Scientist: The target is D,D-heptose 1,7-bisphosphate phosphatase from Pseudomonadota.

Target sequence: MSGVKTAFLDRDGVINVDVAYLSRWKDFRFVPGTVDALRQLQALGYQLVVVTNQSGIARGYYTEDDYQALTCQMRQALADEGVTLAGVYHCPHLPGAEVARYAQDCDCRKPAPGMILRAARELGADLPASILVGDKDSDIQAARAAGVGRAFLVRSGQDLTLLESARADACFDDLADCVSALAP

Starting minibinder: MRPWSGELFARYRAFRRASRGMGAEEYLALLAAERDEGLADLVLDFEDFDDPELKAAVRELARRLREERRRR

Folding the sequences together gives this model.
């Protein structure tokens, strides 16, 4: 399959410091070194795509509008630093959740591969040549189900068990550490 | 009430560490003792449950905690 090699990135715990149900720009903090790491991924030839579960929408902790406003501000902050996200994909769903229109069982919530597959279709990703970086085992499962070539875990978000770590192709302290290992 | 504080995620990490290796009854009892619907929600959102009965019990716990909060 011909396409563009892509770095699929979880947001919470990878790009930003995870504070649980982050919804406002004033609470958003980049993990240290992330902006430089994203620039370096671009220099290595990756298009950058965010794939993020946002179950707080389904739970009613914040709205789709809150999420979009935060995302716009994140994209602008990155653009100001020379980082362009080719796409940002989210899953607002959670089966059985409090907000009825989001309470559905969907194909997009990780560990299902739907966001990755949609991004590949819409942006022309070469999945076997692509990578995923996440902080949860569900990120790795989504990458495998989609056929992403390599999947990495970072420790900058959720604590990882030895078993979870073993399912990744490699584990790193954070995105900057991961990207440094990718560079020649 | 919104569980967006950095303290909620830190509490989740501590709970995950403390509950490692527990059986279902002890796990549920530990989570219930926290009396925190946001923590229960994070557990449901982030944990990969092998035991569907435990997952259902945690979901019911979260629902009950939310109802208790609303009545007060």
């Amino acid at each position: 399959m011909s396409g563009v090699k892509t770095a699929f990135l979880d947001r919470d715990g990878v790009i930003n410091v995870d504070v649980a149900y982050l919804s406002r720009w004033k609470d958003f903090r980049f993990v240290p070194g992330t902006v430089d790491a994203l620039r370096q991924l671009q220099a290595l030839g990756y298009q950058l795509v965010v794939v993020t579960n946002q179950s707080g929408i389904a739970r009613g902790y914040y709205t789709e509008d809150d999420y979009q406003a935060l995302t716009c501000q994140m994209r602008q902050a990155l653009a100001d630093e020379g980082v362009t996200l080719a796409g940002v994909y989210h899953c607002p769903h959670l089966p059985g959740a409090e907000v009825a229109r989001y309470a559905q069982d969907c194909d997009c919530r990780k560990p299902a591969p739907g966001m990755i597959l949609r991004a590949a279709r819409e942006l022309g990703a070469d999945l076997p040549a692509s990578i995923l970086v996440g902080d949860k085992d569900s990120d790795i499962q989504a990458a495998r189900a989609a056929g992403v070539g390599r999947a990495f875990l970072v420790r900058s978000g959720q604590d990882l068990t030895l078993l979870e770590s073993a399912r990744a192709d490699a584990c790193f302290d954070d995105l900057a550490d991961c990207v440094s290992a990718l560079a020649p | 009430m919104r569980p967006w504080s950095g303290e909620l995620f830190a509490r989740y990490r501590a709970f995950r560490r403390a509950s490692r290796g527990m059986g279902a009854e002890e796990y549920l009892a530990l989570l219930a003792a926290e009396r925190d619907e946001g923590l229960a929600d994070l557990v449901l959102d982030f944990e990969d449950f092998d035991d569907p009965e435990l997952k259902a019990a945690v979901r019911e716990l979260a629902r009950r905690l939310r109802e208790e909060r609303r009545r007060r």

Colleague: Every structure and outcome here is computed, not measured.

Scientist: The first variant makes binder edits W4A and D41N. What happens?

Colleague: Trp4 grazes target Val19, Ala20 and Arg24, while Asp41 forms a salt bridge with target Arg59 and hydrogen-bonds to Tyr61. The modelled interface deteriorates, and no reliable pose emerges. Neutralizing Asp41 may be responsible, but the edits cannot be separated. The start remains our reference, the best design so far.

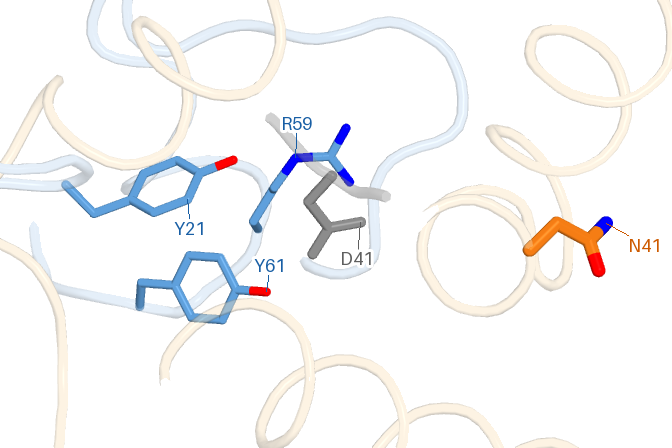
D41N laid onto the earlier pose near target Tyr21, Arg59 and Tyr61, with the old side chain gray, the new orange and target residues blue. Only one of the repeated predictions is pictured each time, with dashes for its possible hydrogen bonds; the text counts only contacts that most of the models share.

Scientist: What about R2E with W4F?

Colleague: Like Trp4, Arg2 only brushes the target, at Ser23 and Tyr61. The modelled interface improves, making this the reference. Glu2 has no lasting contact, but Phe4 takes over from binder Pro3 against target Tyr21 and Tyr61, and binder Arg20 gains a salt bridge to target Asp159. Aromatic packing plausibly helps, though neither edit is isolated.

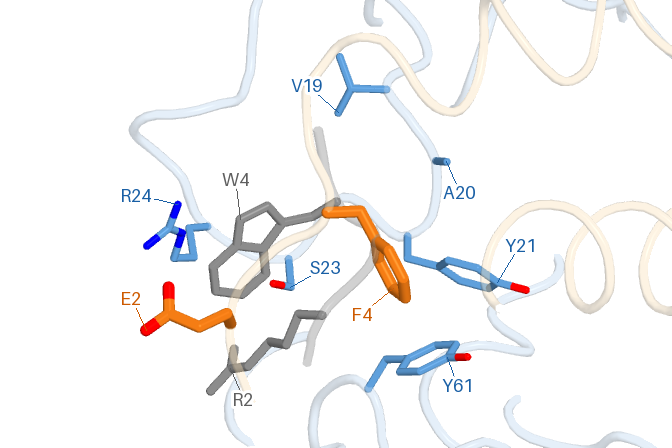
W4F and R2E, with target residues including Tyr21, Ser23 and Tyr61.

Scientist: And R66L?

Colleague: Arg66 pairs with target Glu98, although it lies near the similarly charged Arg59. With leucine, the modelled interface deteriorates. Leu66 finds no steady partner, suggesting that the salt bridge outweighs the repulsion. Arg66 stays.

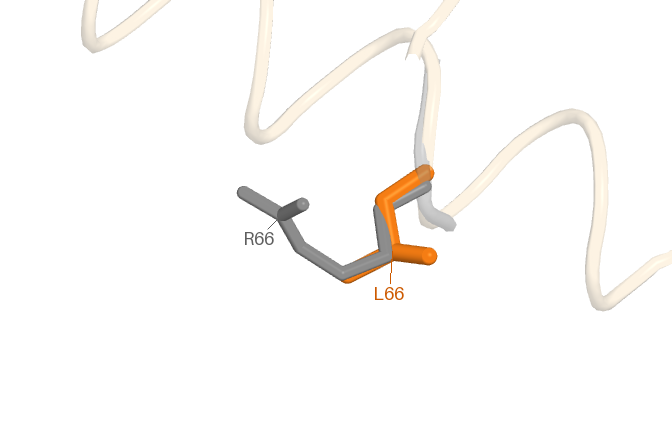
R66L, with the old binder laid onto the new pose.

Scientist: How do R20E and D41E fare together?

Colleague: Arg20, in a loop, touches target Asp159 and Thr161; Asp41, on helix 3, sits against target Tyr21, Arg59 and Tyr61. The modelled interface deteriorates sharply, so neither edit is kept. There is no dependable pose, but Glu20 might repel Asp159, and the longer Glu41 might fit poorly.

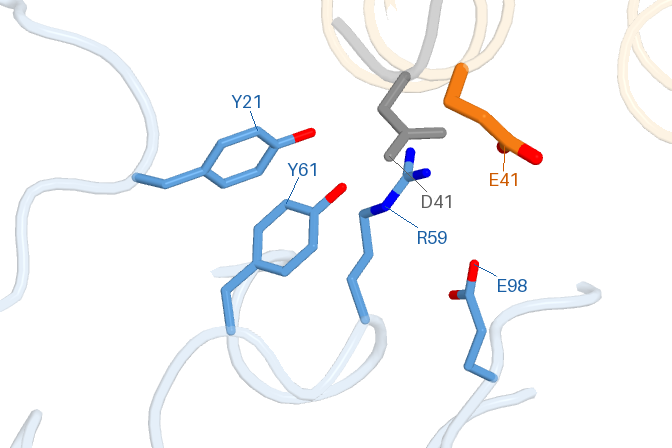
D41E, with target Tyr21, Arg59, Tyr61 and Glu98.

Scientist: Suppose R20D comes with L42I.

Colleague: Arg20 has that salt bridge, and Leu42 rests against target Ala20 and Tyr21. Here the modelled interface deteriorates, and the reference stands. Asp20 merely skims target Thr161, and Ile42 scarcely reaches leucine's partners. Lost charge pairing and looser packing could both contribute.

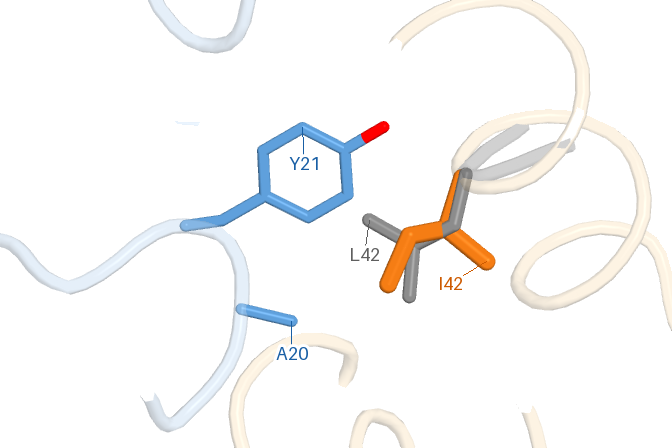
L42I, with target Ala20 and Tyr21.

Scientist: What does F9G do?

Colleague: Phe9, on helix 1, spans two target loops, touching Asp18, Val19, Gly157 and Gln158. The modelled interface deteriorates greatly, with no convincing placement for the binder. Glycine removes the ring and may also loosen the helix. Phe9 is retained.

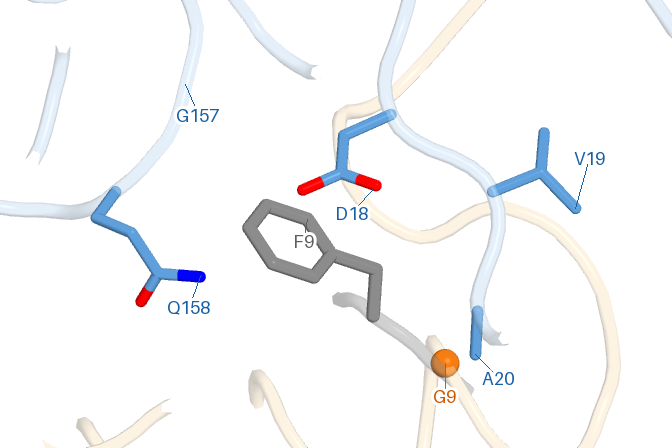
F9G, with target Asp18, Val19, Ala20, Gly157 and Gln158.

Scientist: And R66I?

Colleague: The edit replaces the helix 4 arginine paired with target Glu98. The modelled interface deteriorates, so the reference holds. Ile66 makes no stable contact and the pose shifts, with binder Phe9 losing target Gly157 and Gln158. As with leucine, the missing salt bridge is a likely cause.

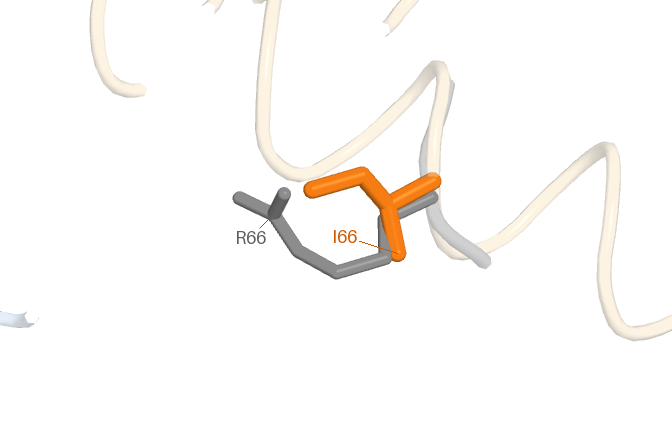
R66I, with the old binder laid onto the new pose.

Scientist: How about F9V?

Colleague: This swaps out the ring lying between the target's Asp18 and Gly157 loops. A large deterioration of the modelled interface follows, leaving the pose uncertain. Valine is hydrophobic but probably too short to span the gap. Phe9 stays.

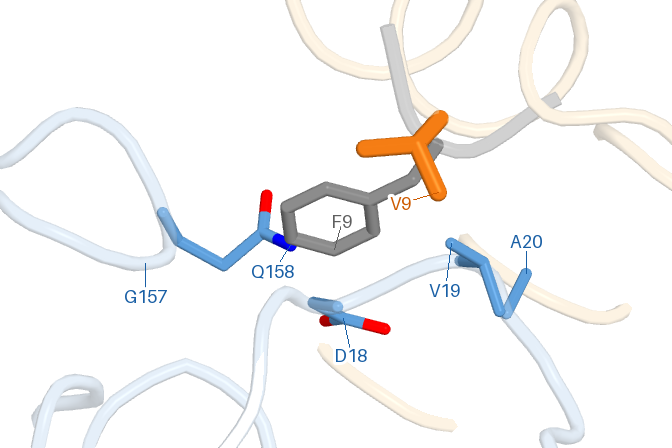
F9V, with target Asp18, Val19, Ala20, Gly157 and Gln158.

Scientist: What comes of L42I with D45Y?

Colleague: Leu42 contacts target Ala20 and Tyr21. Asp45 hydrogen-bonds to target Tyr21 and Ser55 and pairs with Arg59. The modelled interface deteriorates severely, and both edits are dropped. No pose is trustworthy, but a bulky, neutral tyrosine seems unlikely to sustain that polar network. Isoleucine may add to the cost.

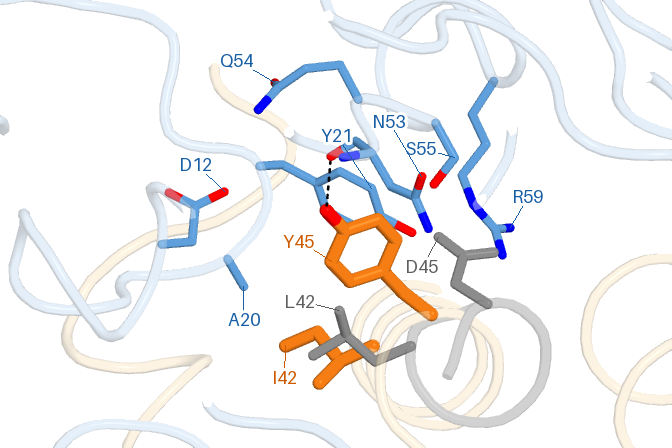
D45Y and L42I, with target residues including Ala20, Tyr21, Ser55 and Arg59.

Scientist: And F46Y?

Colleague: Phe46, on helix 3, leans on target Lys136. The modelled interface improves greatly, and this variant becomes the reference. Tyr46 preserves that contact while packing against and hydrogen-bonding to target Asp18. The added hydroxyl probably explains the gain, reaching a polar partner without sacrificing the ring.

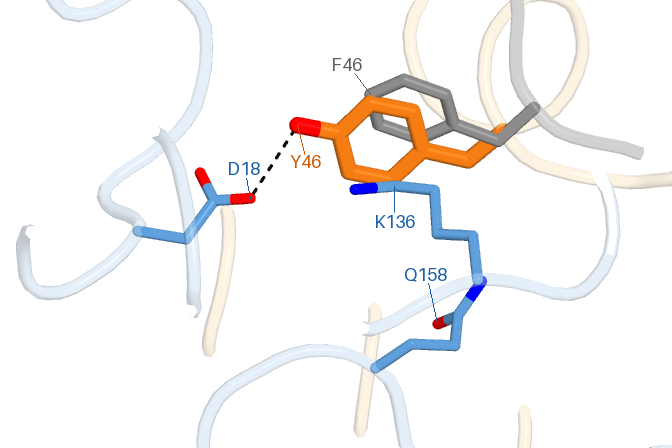
F46Y, with target Asp18, Lys136 and Gln158.

Scientist: What if F4S accompanies Y46R?

Colleague: Phe4 lies against target Tyr21 and Tyr61, and Tyr46 against target Asp18 and Lys136. The modelled interface is essentially unchanged, so the reference stays. Ser4 has no steady contact. Arg46 forms a salt bridge with Asp18 and packs beside Lys136 despite their like charges. Gains and losses may cancel, or both positions may tolerate these edits.

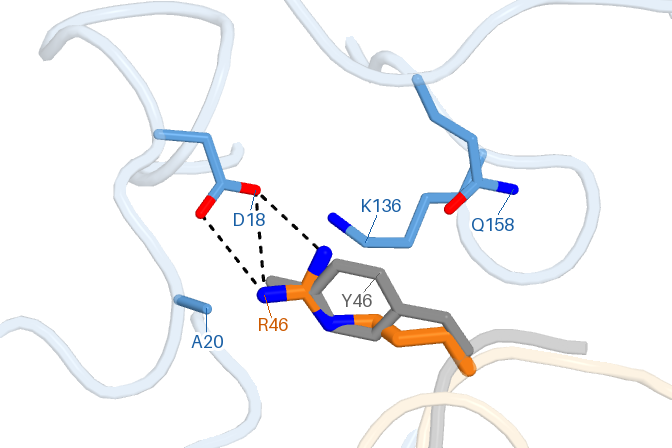
Y46R, with target Asp18, Ala20, Lys136 and Gln158.

Scientist: How does D41Q with D45E turn out?

Colleague: Both aspartates pair with target Arg59 and make hydrogen bonds nearby. The modelled interface deteriorates markedly, without a credible pose, and the aspartates remain. Both replacements are longer and one loses its charge, so geometry, charge or both could matter.

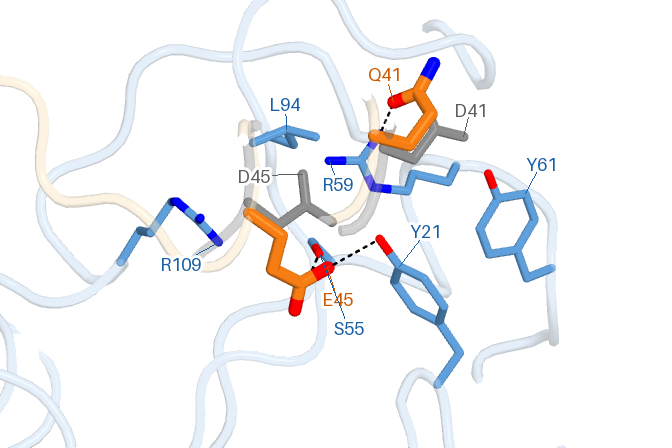
D45E and D41Q, with target residues including Tyr21, Ser55, Arg59 and Tyr61.

Scientist: What about F4W with E37L?

Colleague: Phe4 sits against target Tyr21 and Tyr61, while Glu37, on helix 3, just grazes Tyr61. The modelled interface improves, and both edits enter the reference. Trp4 contacts the same tyrosines, Leu37 remains peripheral, and binder Arg16 gains a hydrogen bond to target Gln158. These contacts do not clearly explain the gain or assign it to either edit.

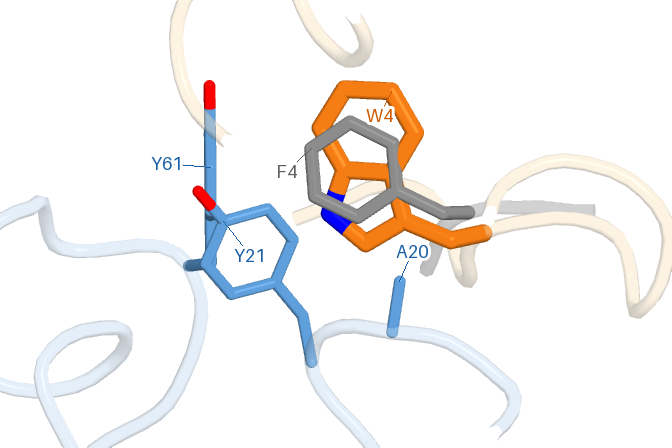
F4W, with target Ala20, Tyr21 and Tyr61.

Scientist: And Y12H?

Colleague: Tyr12, on helix 1, both packs against and hydrogen-bonds to target Gln158. With histidine, the modelled interface deteriorates steeply, and the binder cannot be reliably placed. The smaller ring may lack the reach to do both jobs. Tyr12 is kept.

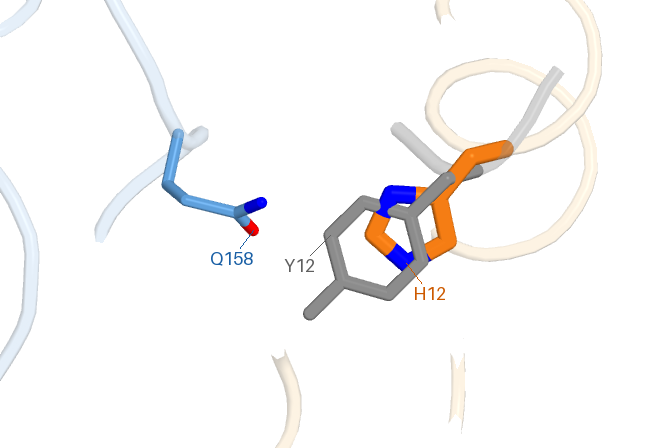
Y12H, with target Gln158.

Scientist: What happens with F9I and L42F?

Colleague: Phe9 covers target Asp18, Val19 and Gly157; Leu42 meets target Ala20 and Tyr21. The modelled interface deteriorates heavily, yielding no dependable pose, and neither edit is kept. Isoleucine probably cannot replace the ring, consistent with glycine and valine, while Phe42 might crowd its neighbours.

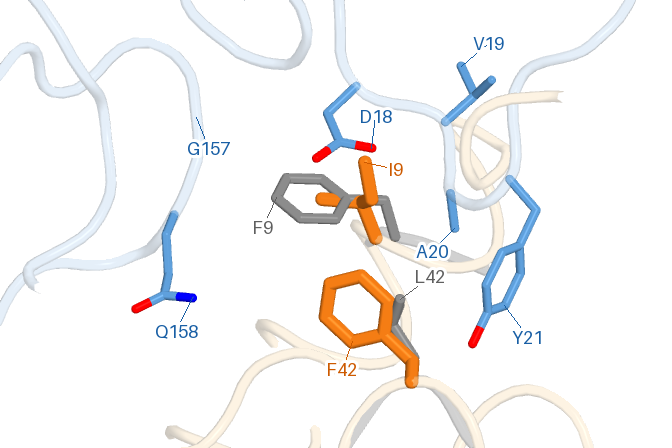
F9I and L42F laid onto the earlier pose, with target residues including Asp18, Val19, Ala20, Tyr21 and Gly157.

Scientist: Which design ranks best overall?

Colleague: The current reference, whose predicted interface is confident and far better than the start's. It carries R2E, E37L and F46Y, with position 4 back to tryptophan.

Its sequence: MEPWSGELFARYRAFRRASRGMGAEEYLALLAAERDLGLADLVLDYEDFDDPELKAAVRELARRLREERRRR

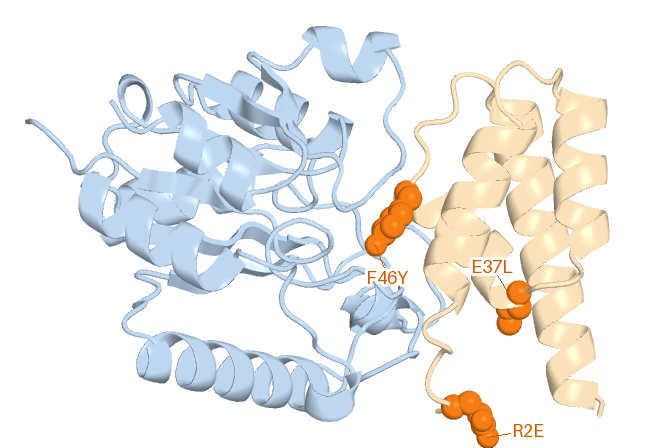
The final complex, with the target pale blue, the binder pale orange and side chains differing from the start as orange spheres.

Scientist: So what does this target want from a binder?

Colleague: On binder helix 3, the predictions favor short acidic side chains at 41 and 45 around target Arg59, and leucine at 42 against target Ala20 and Tyr21. Position 46 does best when it reaches target Asp18 while packing against Lys136. Tyrosine gives the clearest gain there, and arginine may also serve.

On helix 1, they favor aromatic residues: Phe9 across the two target loops and Tyr12 against target Gln158. Binder Arg20 and Arg66 supply positive partners for target Asp159 and Glu98. An aromatic residue at binder position 4 suits target Tyr21 and Tyr61, though it appears less essential.

The predictions argue against smaller side chains at 9 or 12 and aliphatic ones at 66. On the less certain evidence of paired edits, they also disfavor acids at 20, reshaping Leu42, and lengthening or neutralizing Asp41 and Asp45.